User: The target is a DUF2783 domain-containing protein from Rhizobiaceae, and the binder is an antibody Fv.

Target sequence: MKTIDNSTHTIAKPPLSPPDISLVERAFLRSLDMLHLSTRDPEAVRLAALAIHLFQTGLHDEDFLRRALLEAGEQRDDR

Starting design: VH: QVQLKQSGPGLVQPSQSLSITCTVSGFPDYFPSAHWVRQSPGKGLEWLGVITLFDIKLYNTPFTSRLSINKDNSKSQVFFKMNSLQSNDTAIYYCARGRGFSSFALDYWGQGTLVTVSA VL: DILLTQSPVILSVSPGERVSFSCRASQSVSSYLHWYQQRTNGSPRLLIKYATTLVDGIPSRFSGSGSGTDFTLSINSVESEDIADYYCQQSSSTTLTFGAGTKLELK

Predicted complex (target, then binder):
Amino acid sequence: MKTIDNSTHTIAKPPLSPPDISLVERAFLRSLDMLHLSTRDPEAVRLAALAIHLFQTGLHDEDFLRRALLEAGEQRDDR
Amino acid sequence: QVQLKQSGPGLVQPSQSLSITCTVSGFPDYFPSAHWVRQSPGKGLEWLGVITLFDIKLYNTPFTSRLSINKDNSKSQVFFKMNSLQSNDTAIYYCARGRGFSSFALDYWGQGTLVTVSA
Amino acid sequence: DILLTQSPVILSVSPGERVSFSCRASQSVSSYLHWYQQRTNGSPRLLIKYATTLVDGIPSRFSGSGSGTDFTLSINSVESEDIADYYCQQSSSTTLTFGAGTKLELK
Repeated sequence: MKTIDNSTHTIAKPPLSPPDISLVERAFLRSLDMLHLSTRDPEAVRLAALAIHLFQTGLHDEDFLRRALLEAGEQRDDR
Repeated sequence: QVQLKQSGPGLVQPSQSLSITCTVSGFPDYFPSAHWVRQSPGKGLEWLGVITLFDIKLYNTPFTSRLSINKDNSKSQVFFKMNSLQSNDTAIYYCARGRGFSSFALDYWGQGTLVTVSA
Repeated sequence: DILLTQSPVILSVSPGERVSFSCRASQSVSSYLHWYQQRTNGSPRLLIKYATTLVDGIPSRFSGSGSGTDFTLSINSVESEDIADYYCQQSSSTTLTFGAGTKLELK
């Protein structure tokens, strides 16, 4: 998602605060560790985007966010 | 051990642009945030901005129109560019990073780049 | 922006004394308050993160306390290597701010 710098008419989501960013980062990095993924894996890029999306749509609990990311990663690899 | 090494010019003419590159060496545990902070006798330590793990960019408000922070993860480099420097931009400029899950507590600092804007 | 007011401006102490540094925020920063040491000609060095958490490698004589708007950094027995400037920094808002610092010197 892009933040608008000048007078354009695209939709921008509210900026994350430092505590919010840190919460999302912790949930994301812990989920990657549990999935045995590095941040370089293409799946990690997808999960990063998902993490931001879930937080911005209301999932603000760190543990629930981490579990949602873990489930999303496990469903991709194994059914 | 993680180290941050800065490069860039020391003397800048008024209205010119400043570019500083911060190169990370060592083996960080994850993709860290990268911050820029300057220090001057008049204003002390002043946070300028950050590029985060998720490529979110936050800039201190007075600098939003003239500051750009970018990174190249493949080269372990962070780039700082500030336009339209004036004499009150004379300061020591630092790159800094958090480690682990503490990306806004700045545990790693570069050596600093003294930037002097001539009158 | 959140203003951080540090006091006193200068602390003059003898080796072995206990000292405390004050940082007051203009609005609550919860526990998102960090402390730094800066020696002459050096870069800042993180001592305490999140008000109370001692950073790995920092001597145990350093401690932090407080939450909300009032924060304290303490050194329980000052050593000559502790001569430096000390800064607080908040990360509660999208604009990070630092205090103006307290200078620690030996008498």

Where is the site?

Reply: It centers on the target's helical stretch from P18 to R30, with A48 and I52 nearby. Amid these largely nonpolar side chains sits acidic E25. The structures and outcomes here are all computed, not measured. Binder residues are marked HC (heavy chain) or LC (light chain), target residues are unmarked, and numbering is sequential along each chain.

User: What does HC S103A+F104Y do in the first round?

Reply: In CDR-H3, HC S103 hydrogen-bonds to E25, while HC F104 rests against P18 and I21. Predicted binding is far weaker, and no reliable pose emerges. Losing one hydroxyl or adding another beside nonpolar residues could each be responsible.

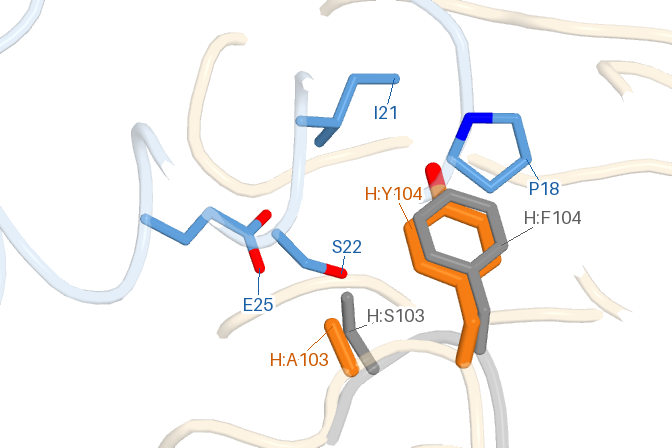
HC S103A+F104Y near P18, I21 and E25, with old side chains gray, new ones orange and target residues blue. In every panel, a dashed line is a polar contact in that particular model; the text counts only contacts that most of the models share.

User: What about HC F54S+S103R with LC Y32M+S91L?

Reply: HC F54 in CDR-H2 contacts V24, E25, F28, A48 and I52, and HC S103 bonds to E25. LC Y32 in CDR-L1 covers P19, and LC S91 in CDR-L3 grazes P18 and P19. The predicted effect is strongly negative, leaving the pose uncertain. Serine may cover the hydrophobic patch poorly, but no mutation is isolated.

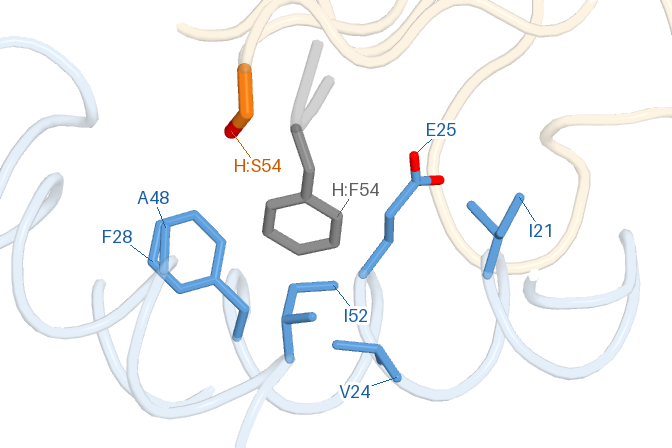
HC F54S, overlaid on the earlier pose, near V24, F28, A48 and I52.

User: And HC S33G+L53V+S103R with LC S92A?

Reply: HC S33 in CDR-H1 brushes E25, the partner of HC S103. HC L53 in CDR-H2 lies against E25, F28 and L29, and LC S92 in CDR-L3 skims S17, P18 and P19. This set is predicted to diminish binding greatly. With no dependable pose, contacts cannot explain why.

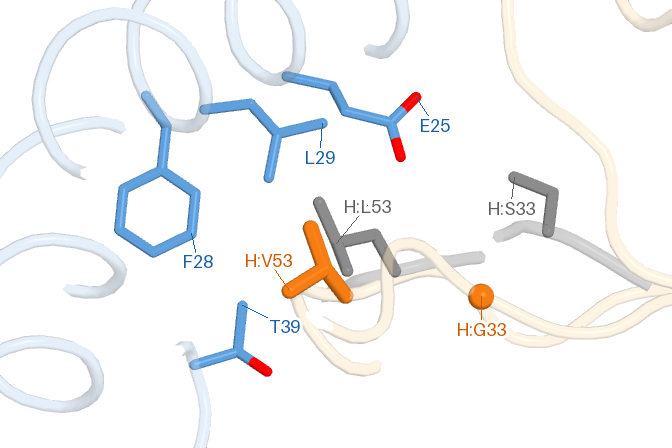
HC S33G+L53V near E25, F28 and L29.

User: What does HC S103R do alone?

Reply: It replaces the small serine bonded to E25, and predicted binding is far weaker. No convincing pose results. Despite its complementary charge, arginine may not fit in this setting, which could also account for the previous two rounds.

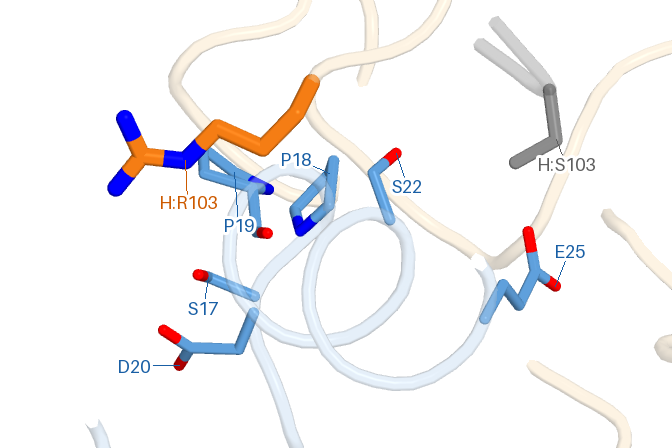
HC S103R, placed on the earlier pose, near P19, S22 and E25.

User: How does HC T52P fare?

Reply: HC T52 in CDR-H2 sits against I21. The predicted effect is negative. Proline hardly reaches I21, HC I56 shifts from I21 to I52, HC L53 loses L29, and HC F101 loses R26. Its rigid ring may distort the loop.

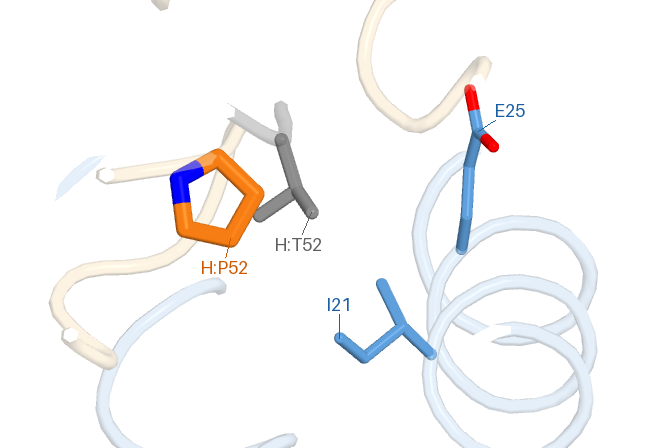
HC T52P beside I21 and E25.

User: What happens with HC I56L+F104Y?

Reply: HC I56 in CDR-H2 and HC F104 both contact I21, and the latter also meets P18. Predicted binding is much weaker, without a trustworthy pose. HC F104Y recurs from the first round, suggesting its hydroxyl suits this nonpolar spot poorly, though neither round isolates it.

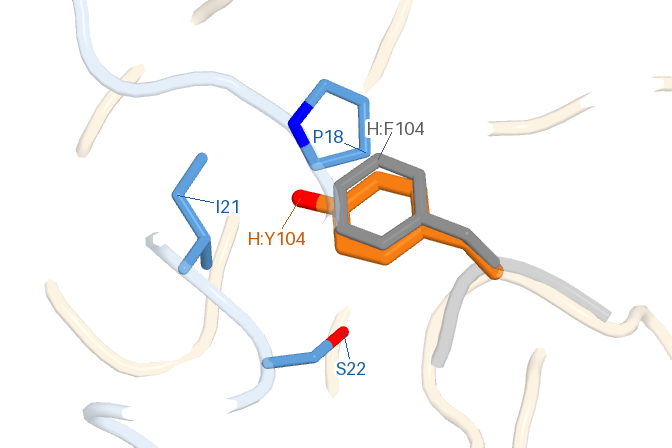
HC F104Y near P18, I21 and S22.

User: And HC F31L with LC S91T?

Reply: HC F31 in CDR-H1 has no lasting target contact, and LC S91 grazes P18 and P19. Predicted binding is essentially unchanged, so the start remains the working design. Leucine stays out of contact and threonine keeps the same light touch, probably explaining the indifference.

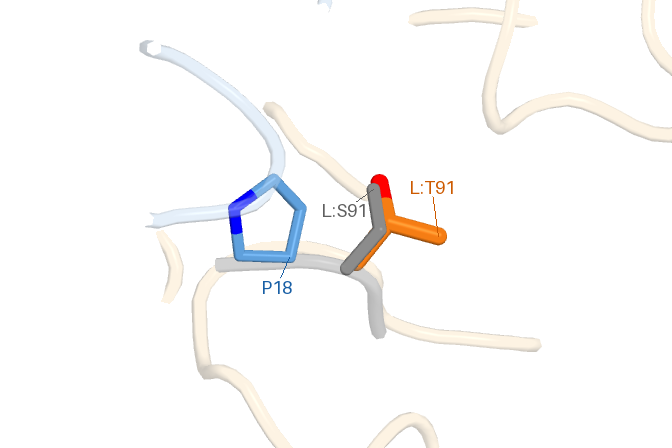
LC S91T beside P18.

User: What about HC S33E with LC S92L?

Reply: HC S33 only brushes E25, and LC S92 skims S17, P18 and P19. The pair is predicted to boost binding and enters the working design.

The glutamate makes no steady contact, and the leucine remains peripheral. Elsewhere, the backbones of HC L53 and HC S102 gain hydrogen bonds to E25 and S22, respectively. HC F101 trades L29 and R30 for S22, and HC S103 loses its bond to E25. The benefit may come from the loops resettling, since the new side chains' contacts do not explain it.

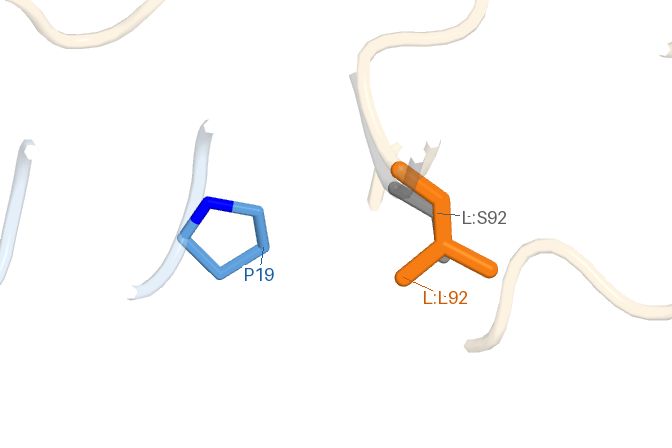
LC S92L beside P19.

User: What does HC F101Y+F104L do?

Reply: In CDR-H3, HC F101 now lies against S22 and R26, and HC F104 against P18 and I21. The predicted effect is strongly negative, and the pose is unresolved. Leucine may cover its patch less well than a flat ring, or the added hydroxyl may interfere.

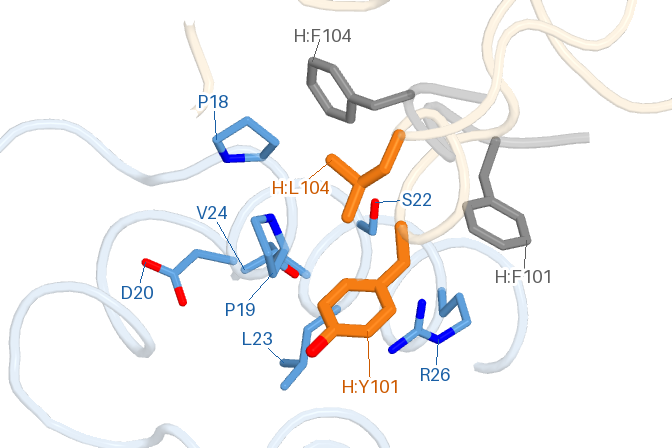
HC F101Y+F104L, overlaid on the earlier pose, near P18, S22 and R26.

User: And HC F54L?

Reply: HC F54 contacts V24, E25, F28, A48 and I52. Predicted binding holds about level, and the mutation is not kept. Leucine reaches the same residues, suggesting that this patch needs hydrophobic bulk but not necessarily a ring. HC D29 and HC I56 gain contacts with T39 and N6, while CDR-H3 loses some with S22 and E25.

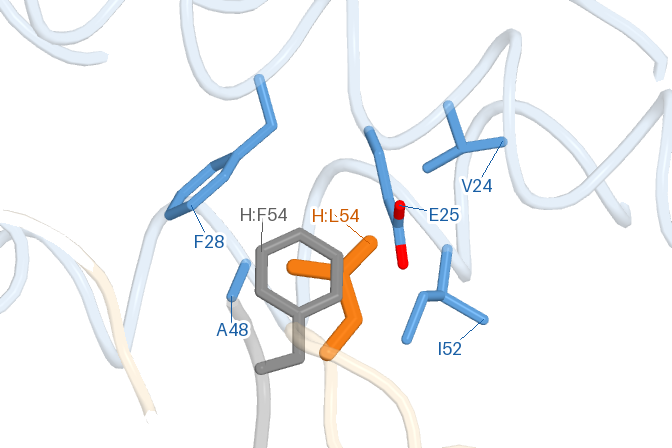
HC F54L among V24, F28, A48 and I52.

User: How about HC P28E with LC S93L?

Reply: HC P28 in CDR-H1 lightly touches R40, as LC S93 in CDR-L3 does P18. Predicted binding is weaker. Glutamate forms no steady pairing with R40, and leucine still only grazes P18. HC F101 loses S22, and HC S102 loses a backbone bond to E25. Removing proline may loosen its loop, but the cause is unclear.

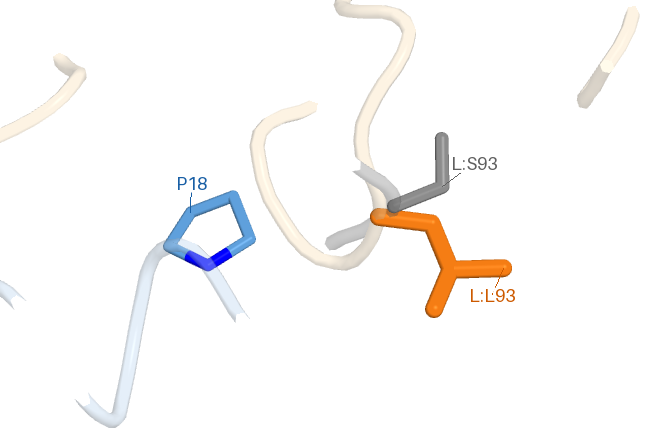
LC S93L beside P18.

User: What happens with HC F54L+S103R+D107H and LC S91T?

Reply: HC F54 covers the patch around F28, HC S103 now just brushes S22, HC D107 in CDR-H3 has no stable contact, and LC S91 grazes P18 and P19. The predicted effect is positive, and all four mutations join the working design.

HC R103 lies along S22 and E25 and forms a salt bridge with E25. HC L54 keeps the patch and bonds to E25 through its backbone. HC H107 and LC T91 add no contacts. HC F31 now engages M1, F28 and T39, while HC F101 loses S22 and HC S102 loses its backbone bonds to S22 and E25.

The salt bridge plausibly helps, yet the same arginine is strongly unfavorable in the starting design. It seems to depend on the earlier mutations, its present companions, or both.

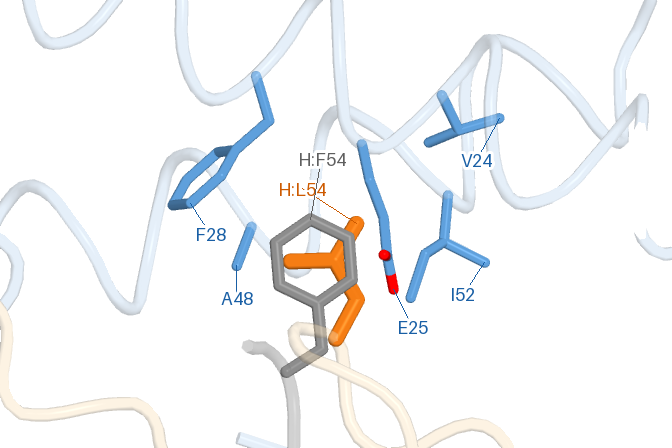
HC F54L with V24, E25, F28, A48 and I52.

User: And HC Y30E with LC T94V?

Reply: HC Y30 in CDR-H1 rests on T39 and R40, its backbone bonding to T39. LC T94 in CDR-L3 skims L16, S17 and P18. The pair is predicted to diminish binding. HC E30 makes only a backbone bond to R40, while LC V94 settles against P18. Neighboring residues gain contacts with T39 and R40, but HC F31 loses F28 and A44, and HC L53 loses its packing against E25. Removing the ring may shift CDR-H1 unfavorably.

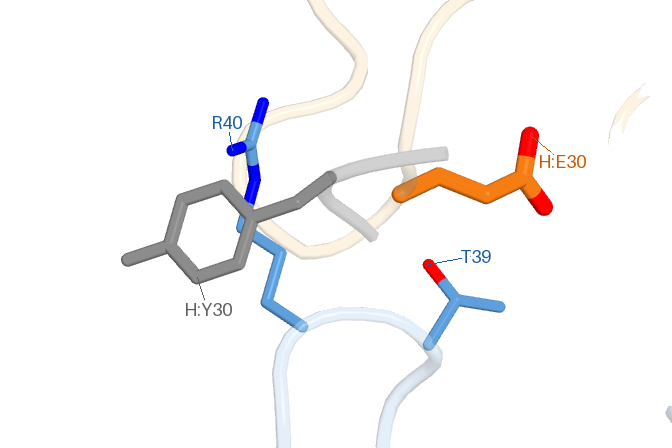
HC Y30E near T39 and R40.

User: What does HC F31W do?

Reply: HC F31 now contacts M1, F28, T39, A44 and V45, with a backbone bond to T39. Predicted binding is stronger, making this the working design. Tryptophan keeps those contacts, reaches A48 and hydrogen-bonds to the backbone of T39. HC Y30 gains L29, while HC L54 loses V24. The larger ring probably fills the pocket better, with its NH providing a polar anchor.

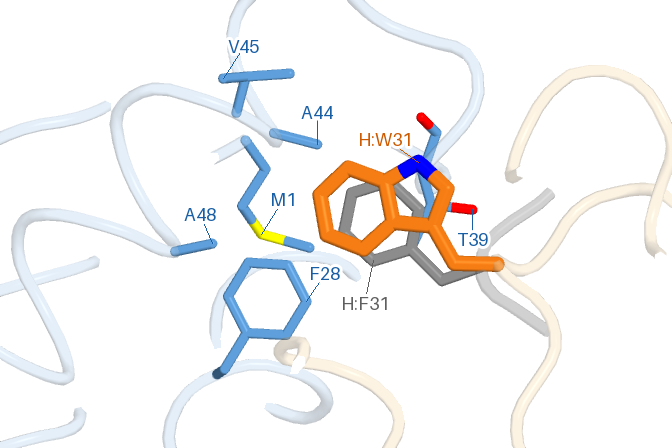
HC F31W among M1, F28, T39, A44, V45 and A48.

User: What about HC L54Y+F104I with LC Y32N+L92Y?

Reply: HC L54 contacts E25, F28, A48 and I52, HC F104 meets P18 and I21, and LC Y32 and LC L92 both now lie against P19. Predicted binding is far weaker, with no credible pose. Tyrosine may crowd the F28 patch, or losing rings may uncover the prolines, but these effects cannot be separated.

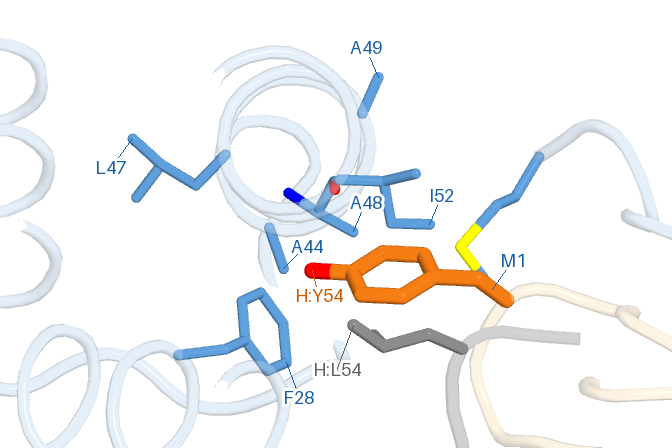
HC L54Y, set on the earlier pose, near F28, A48 and I52.

User: Which design is best overall?

Reply: The one carrying HC F31W+S33E+F54L+S103R+D107H and LC S91T+S92L. Its predicted binding is far stronger than the start's, and its interface is modeled with confidence.

Final design: VH: QVQLKQSGPGLVQPSQSLSITCTVSGFPDYWPEAHWVRQSPGKGLEWLGVITLLDIKLYNTPFTSRLSINKDNSKSQVFFKMNSLQSNDTAIYYCARGRGFSRFALHYWGQGTLVTVSA VL: DILLTQSPVILSVSPGERVSFSCRASQSVSSYLHWYQQRTNGSPRLLIKYATTLVDGIPSRFSGSGSGTDFTLSINSVESEDIADYYCQQTLSTTLTFGAGTKLELK

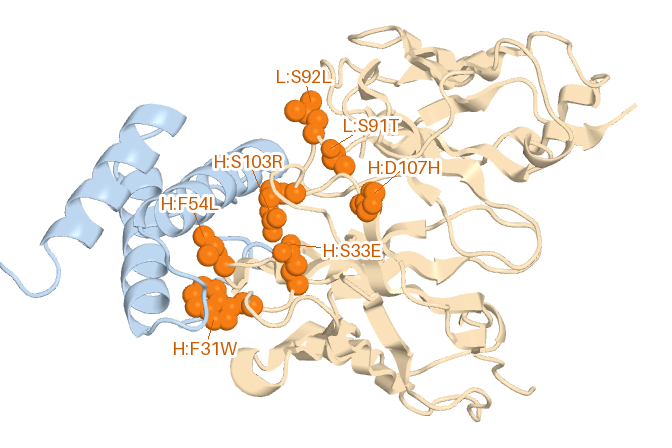
The whole final complex, with the target pale blue, the binder pale orange and side chains that differ from the start as orange spheres.

User: What does this target want from a binder?

Reply: The predictions favor hydrophobic coverage around a well-paired E25. That means tryptophan at HC 31 among F28, A44 and V45, and leucine or phenylalanine at HC 54 against F28, A48 and I52. E25 takes hydrogen bonds from HC T52 and the backbones of HC L53 and HC L54, plus a salt bridge from HC R103 where the surrounding sequence accommodates it.

They also favor retaining HC F104 on P18 and I21, HC F101 on R26, L29 and R30, and LC Y32 and LC L92 on P19, although that evidence comes from combined mutations. At the edges, HC D29 pairs with R40, and HC D55 through HC L58 meet the target's N-terminal segment.

The predictions argue against proline at HC 52, arginine at HC 103 without supporting changes, and combinations that replace HC F104 or put glutamate at HC 28 or HC 30. A nearby opposite charge is not enough to justify a mutation.